Engineer: An arginine on one of the target's helices stands out at this site. The target is a molybdate transport system regulatory protein from Rhodospirillales, possibly just one domain, and the binder is a nanobody.

Target sequence: MSSEETLNLQLRLKIRLENGTIGPGKIALLEHVEKEGSISAAGRALGVPFRRAWLLIETLNQALGRPVVQTTQGGRSGGGAKLTPLGARVVALYRGAQAQTDALRVELRESLARALDAPDS

Starting nanobody: QVQLQESGGGLVQAGGSLRLSCAASGGTSSLDVMGWFRQAPGKEREFVAASIRDLPFPYYADSVRGRFTISRDNAKNTVYLEMNSLKPEDTAVYYCAAERELKAPIFRESDYDFWGQGTQVTVSS

Computed backbone of the complex, before any changes:
């Protein structure tokens, strides 16, 4: 078995704050809120019922101390939603950091593969 | 009114390099996002790269990551795109674009408020 096949190396970025974490699932939910225009539609896109989608957003609000989603006037009685400016910056920050982590994963896999192939000296 | 002016396009051999510039003028102190889109003949305009004010990471389309570098000079309200290892597939009109307030996703062209007239980049094989 080649070292390439053995090293299916994975990295997963989570940002831990004092009052909660920011991970890929919550960020994907925010992206879908902006894309779909409502929390319930974002939940459906991710296979998550509305109550759970709402709770995931609330954990982000708690972790950050400020809202990441706001209601829109187009929905009047509460169907519509979009990201707050903070929500948009948090998504961008996370995705930018994830891109750096993906580049690091490639370097780590190559370095580890070389170490596994090298004889002990 | 914000105006964007691209420069630096041209003809280059495959494997070569070019540097594009885009200067913003007219009330530009509040531009959150400056970036680049491109449109190849017969194709839809696509996201290339963006820089977001006060965020530490550049943003790239997968097709250009590792070959292109975006940078931004906030004092001059200018964004640069250094294009290395150019391929014939990079041939396109490159448009500078800007957004006053960031919206996600960053690659959605309908969110960009201001557009340049474009500069042609041609990569010969």
């Amino acid at each position: 078995m080649s070292s390439e096949e053995t090293l299916n190396l994975q990295l997963r970025l989570k940002i831990r704050l004092e009052n909660g974490t920011i991970g890929p699932g919550k960020i994907a939910l925010l992206e879908h809120v902006e894309k779909e225009g409502s929390i319930s539609a974002a939940g459906r896109a991710l296979g998550v019922p509305f109550r759970r989608a709402w709770l995931l957003i609330e954990t982000l609000n708690q972790a950050l101390g400020r809202p990441v989603v706001q209601t829109t006037q187009g929905g009047r009685s509460g169907g519509g939603a979009k990201l707050t400016p903070l929500g948009a910056r948090v998504v961008a920050l996370y995705r930018g950091a994830q891109a750096q982590t993906d580049a690091l994963r490639v370097e780590l896999r190559e370095s580890l593969a070389r170490a596994l192939d090298a004889p002990d000296s | 009114q914000v105006q964007l002016q691209e420069s630096g396009g041209g003809l280059v051999q495959a494997g070569g390099s070019l540097r594009l510039s885009c200067a913003a003028s007219g009330g530009t102190s509040s531009l959150d996002v400056m970036g680049w889109f491109r449109q190849a003949p017969g194709k839809e305009r696509e996201f290339v790269a963006a820089s977001i004010r006060d965020l530490p990471f550049p943003y790239y389309a997968d097709s250009v990551r590792g070959r292109f570098t975006i940078s931004r000079d906030n004092a001059k309200n200018t964004v640069y795109l250094e294009m290395n290892s150019l391929k014939p597939e990079d041939t396109a009109v490159y448009y500078c674009a800007a957004e006053r307030e960031l919206k996600a996703p960053i690659f959605r062209e309908s969110d960009y408020d201001f557009w340049g007239q474009g500069t042609q980049v041609t990569v010969s094989s």

How do they meet?

Analyst: Numbering sequentially along each chain, that arginine is R89. It forms a salt bridge with binder D32 in CDR1 and a hydrogen bond with the backbone of binder R53. In CDR2, L55, P56, F57 and Y59 cover the target helix from A92 to Q100. CDR3 reaches target E34, P85, A88 and R89. All structures and outcomes here are computed predictions, with no binding measured.

Engineer: Is the L55Y+Y59I+R108S mutant predicted to be the better binder?

Analyst: No, predicted far worse, with no reliable pose. In the parent, L55 rests on target A92 and L93, Y59 hydrogen-bonds to the A92 backbone, and R108 pairs with target E34. Isoleucine cannot make that hydrogen bond and serine has no charge, but the blame cannot be divided.

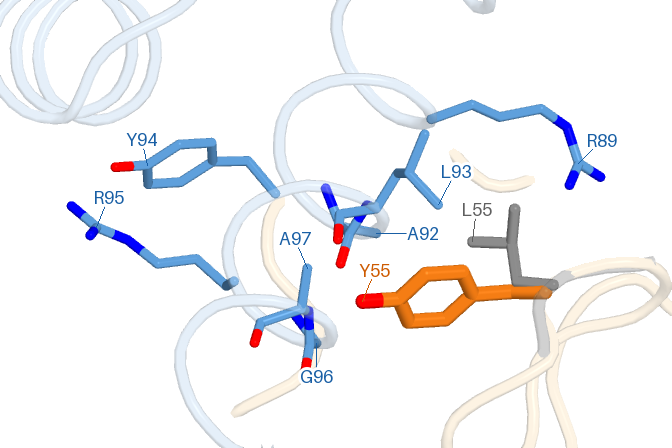
L55Y laid onto the parent's pose near target R89, A92 and L93, with the old side chain gray, the new one orange and target residues blue. Dashes in these pictures mark polar contacts in a single prediction; the text goes by what most predictions agree on, which may be fewer bonds.

Engineer: Briefly: D32E and predicted binding?

Analyst: Impairs it, and the pose becomes uncertain. Glutamate keeps the charge that pairs with target R89 but is one carbon longer, so the salt bridge probably depends on aspartate's reach.

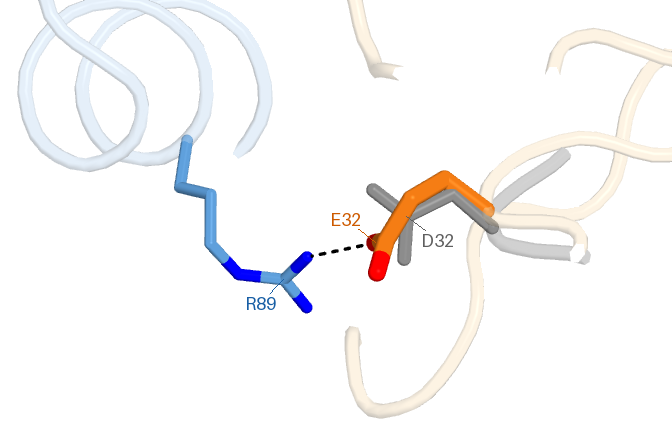
D32E beside target R89.

Engineer: With P58T, is modelled binding tightened or loosened?

Analyst: Tightened, by the look of it, so this becomes the parent. Neither residue at this CDR2 position holds a steady target contact, though binder A104 now meets target V91. Removing proline's rigid ring may let the loop settle differently.

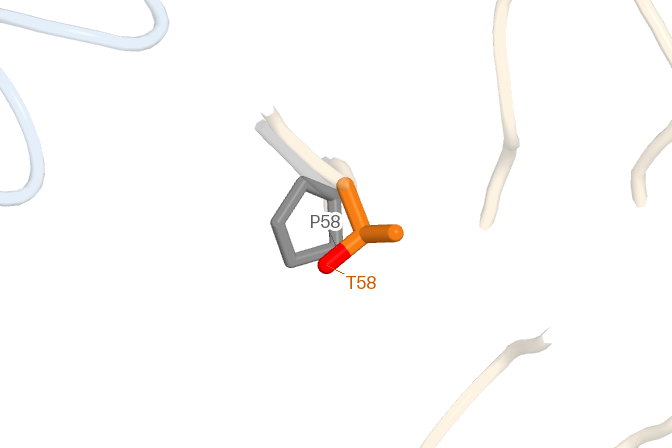
P58T, with no target residue close enough to draw.

Engineer: In the model, does R53E+F57W+Y59W tighten or loosen the complex?

Analyst: It loosens it greatly, leaving no dependable pose. The parent's F57 lies across target L93, G96, A97 and Q100, with Y59 alongside. Glycine and alanine leave a shallow surface suited to flat rings, but tryptophans may be too large. R53E also reverses a charge beside target R89.

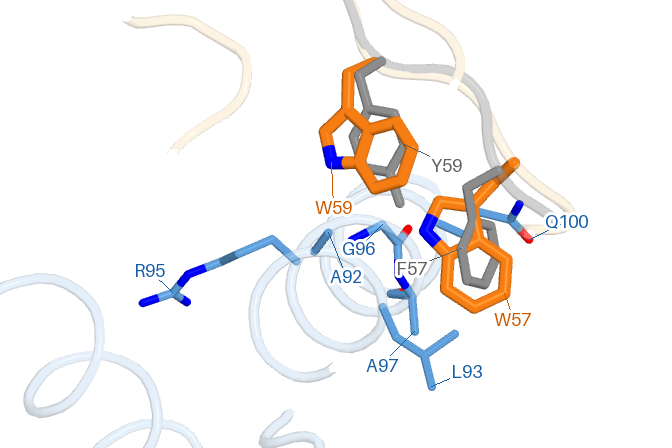
F57W and Y59W laid onto the parent's pose near target A92, L93, G96, A97 and Q100.

Engineer: Is it true that F57L+E101F+R108K would leave predicted binding unaffected?

Analyst: No, it would drop sharply, and the binder's placement is unclear. In this parent, CDR3's E101 only grazes target P85, and R108 only brushes E34 and K35. That makes losing the broad F57 ring a suspect, though it is not isolated.

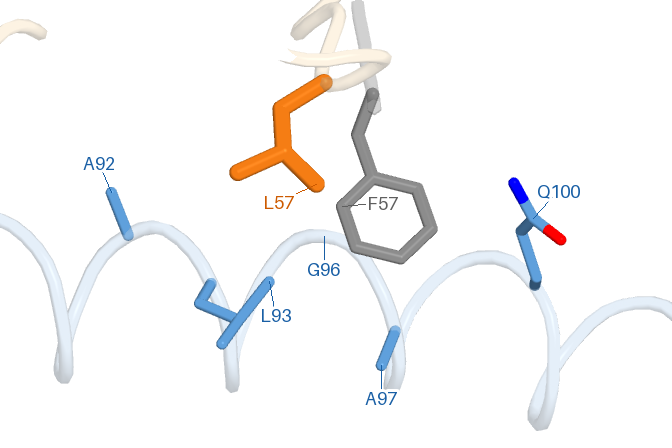
F57L laid onto the parent's pose near target L93, G96, A97 and Q100.

Engineer: Hypothetically, would L55I+E101L+K103R make binding worse or better?

Analyst: Better, in the prediction, and all three are carried forward. I55 settles against target L93, which L55 only skims in the parent. L101 packs against target P85, plausibly because leucine suits that nonpolar ring better than a carboxylate does. R103, like the lysine, stays at the fringe of target E34 and A88. No single substitution can claim the gain.

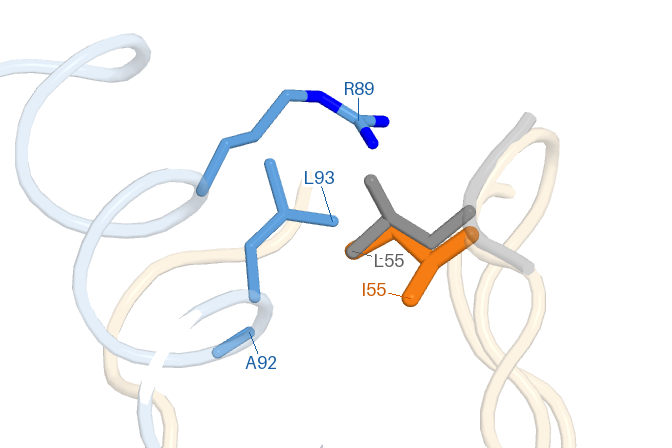
L55I beside target R89, A92 and L93.

Engineer: Is I55F predicted to bind better?

Analyst: No, far worse. Phenylalanine extends the contact from target L93 to R89 and A92, and binder A104 gains contact with target A88. Those additions do not explain the drop; perhaps the ring is too bulky to sit comfortably here.

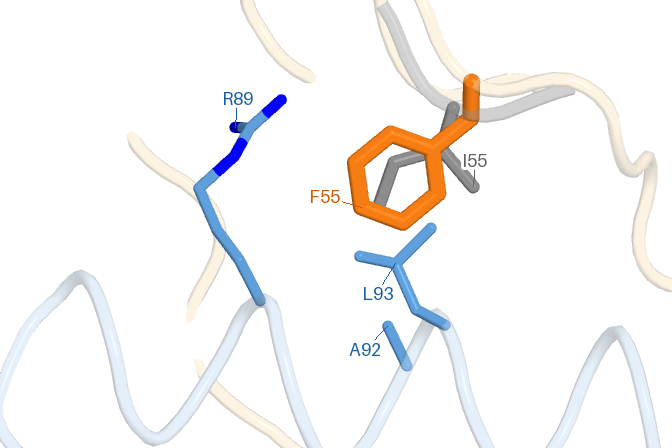
I55F beside target R89, A92 and L93.

Engineer: What about R100A+A104K+I106V and predicted binding?

Analyst: Essentially no effect, so the parent stays. Within CDR3, position 100 has no stable target contact either way, K104 lies against target E34 as the alanine does, and V106 gives up a faint touch on K35. Binder L102 loses its packing on target R89, and R108 loses the salt bridge it makes with E34 in this parent.

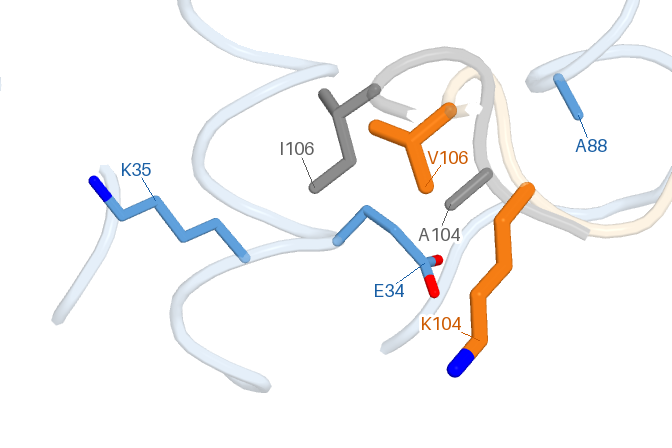
A104K and I106V near target E34, K35 and A88.

Engineer: With S29L+R103K+P105S, is modelled binding tightened or loosened?

Analyst: Loosened, it appears. CDR1 position 29 has no lasting contact before or after, and K103 remains peripheral, now near target L83, T84 and A88. The parent's P105 nestles against target A88, V91 and A92, whereas serine holds none of them. Losing that nonpolar ring is the likeliest cause.

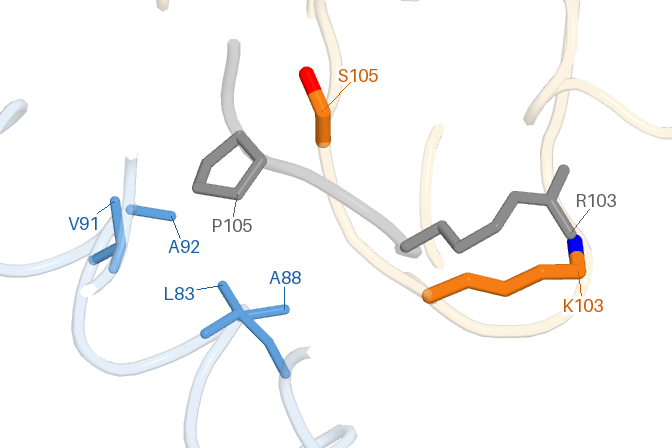
R103K and P105S near target L83, A88, V91 and A92.

Engineer: Does D32T+F57Q+R108N tighten or loosen the modelled complex?

Analyst: It loosens it severely, and no convincing pose emerges. The substitutions remove the charges that pair with target R89 and E34, and replace the ring over G96 and A97 with a polar amide. Any of these could matter.

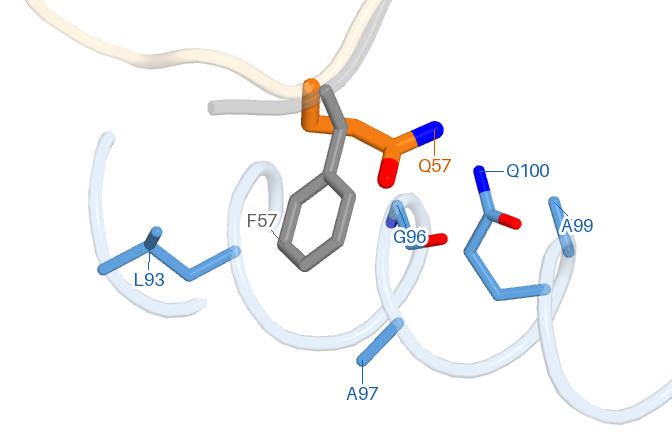
F57Q laid onto the parent's pose near target L93, G96, A97 and Q100.

Engineer: Would R53I+F57N+Y59V leave predicted binding unaffected?

Analyst: No, it would fall steeply, with the pose unresolved. Both rings covering the target helix go, along with Y59's hydrogen bond to A92. R53 bonds to target R89 through its backbone, which isoleucine could in principle do too, so I suspect the rings.

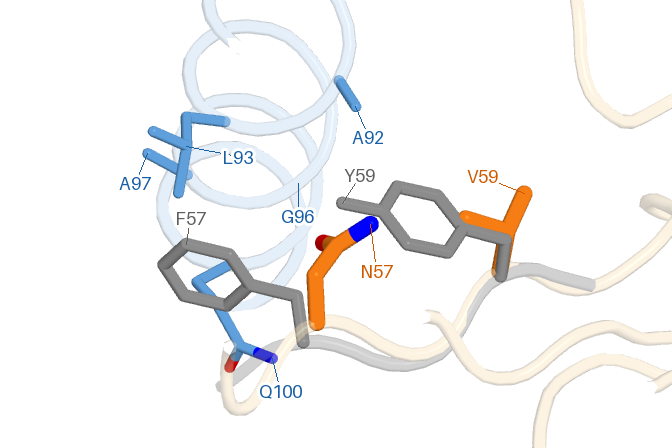
F57N and Y59V laid onto the parent's pose near target A92, L93, G96, A97 and Q100.

Engineer: Would D32G+I52W+I106Q make binding worse or better?

Analyst: Much worse, says the model, which cannot place the binder reliably. Glycine cannot form the salt bridge to target R89. The parent's I52, in CDR2, sits just at the edge of target R89 and A92, where tryptophan might crowd the helix. I106 has only its light touch on K35 to lose.

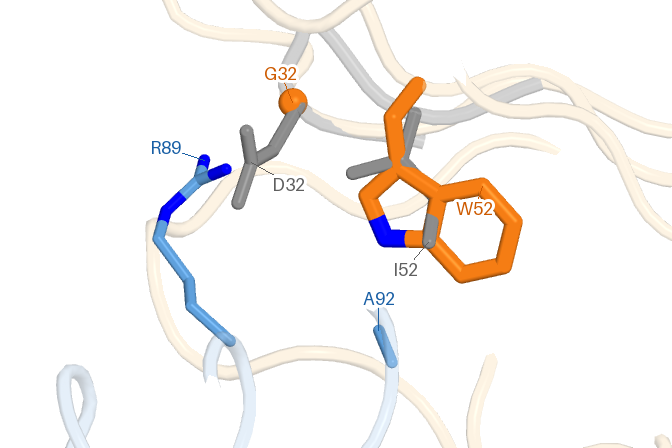
I52W and D32G laid onto the parent's pose near target R89 and A92.

Engineer: Is Y112F predicted to be the better binder?

Analyst: No, predicted comparable, and it is not kept. The substitution removes a hydroxyl from a CDR3 residue with no steady target contact in either form. Binder L102 slips off target R89 at no evident cost.

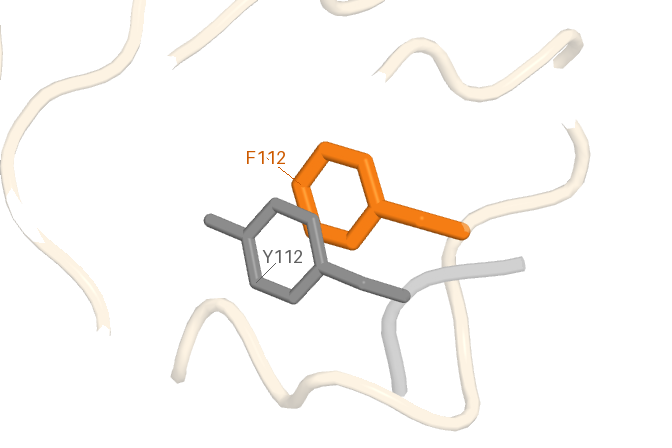
Y112F, with no target residue near enough to show.

Engineer: Briefly: D32S+A104S+I106Y and predicted binding?

Analyst: Impairs it badly, leaving no trustworthy pose. Serine at 32 lacks the charge to pair with target R89, a likely contributor. The mutant also puts a hydroxyl where A104 meets target E34, and a large ring where I106 brushes K35.

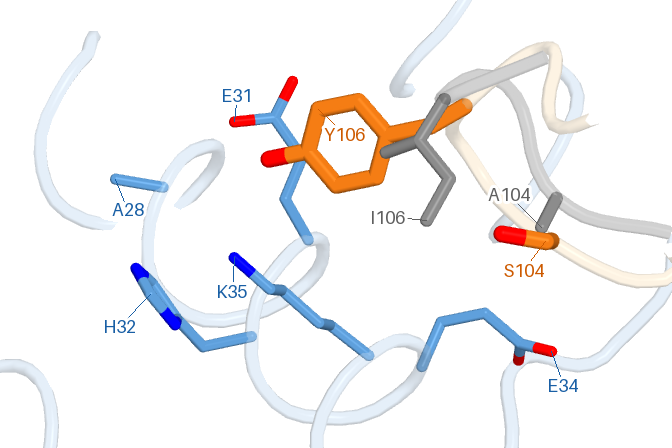
A104S and I106Y laid onto the parent's pose near target E31, H32, E34 and K35.

Engineer: With A104K+I106V+Y112F, is modelled binding tightened or loosened?

Analyst: Tightened, by the look of it, and all three are kept. K104 packs against target E34, a plausible place for a positive charge, though no salt bridge appears. V106 and F112 hold no steady contact, and both L102's packing on target R89 and R108's bridge to E34 disappear. The contacts do not explain the gain. Y112F alone is neutral, as is the other pair when joined by R100A, so either the combination matters or R100A masks a benefit.

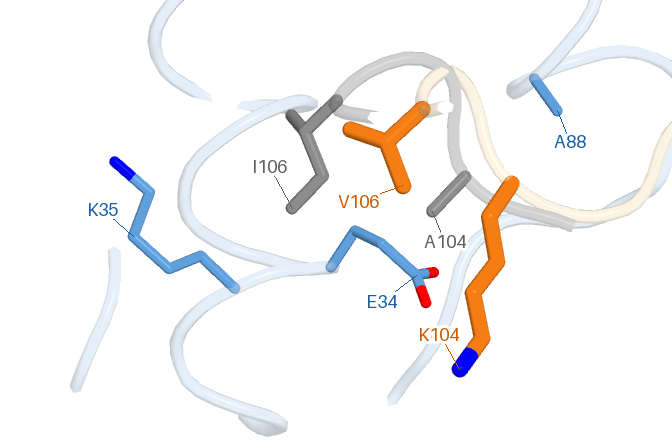
A104K and I106V beside target E34, K35 and A88.

Engineer: Which design is best overall?

Analyst: That last mutant, carrying L55I+P58T+E101L+K103R+A104K+I106V+Y112F. It is predicted to bind far better than the start, with moderate confidence in its interface.

Final nanobody: QVQLQESGGGLVQAGGSLRLSCAASGGTSSLDVMGWFRQAPGKEREFVAASIRDIPFTYYADSVRGRFTISRDNAKNTVYLEMNSLKPEDTAVYYCAAERLLRKPVFRESDFDFWGQGTQVTVSS

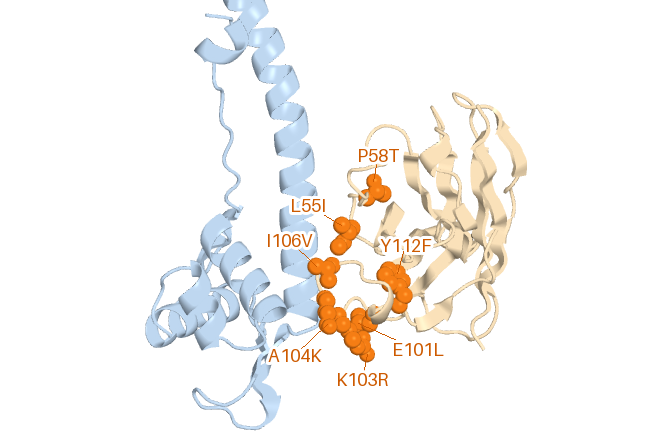
The final complex, with the target pale blue, the binder pale orange and side chains that differ from the start as orange spheres.

Engineer: What does this target want from a binder?

Analyst: The predictions favor aspartate at binder position 32 facing target R89, with the R53 backbone bonded to that same arginine. They favor F57 and Y59 across the helix from A92 to Q100, although these are only ever changed alongside other residues. A branched aliphatic side chain suits position 55 against target L93, and threonine beats proline at 58.

In CDR3, the favored design sets nonpolar L101, L102 and P105 against target P85, L83, A88 and V91, with K104 beside E34. The R108 salt bridge appears dispensable. The predictions argue against lengthening or neutralizing D32, putting an aromatic ring at 55, or giving up the rings of F57, Y59 and P105.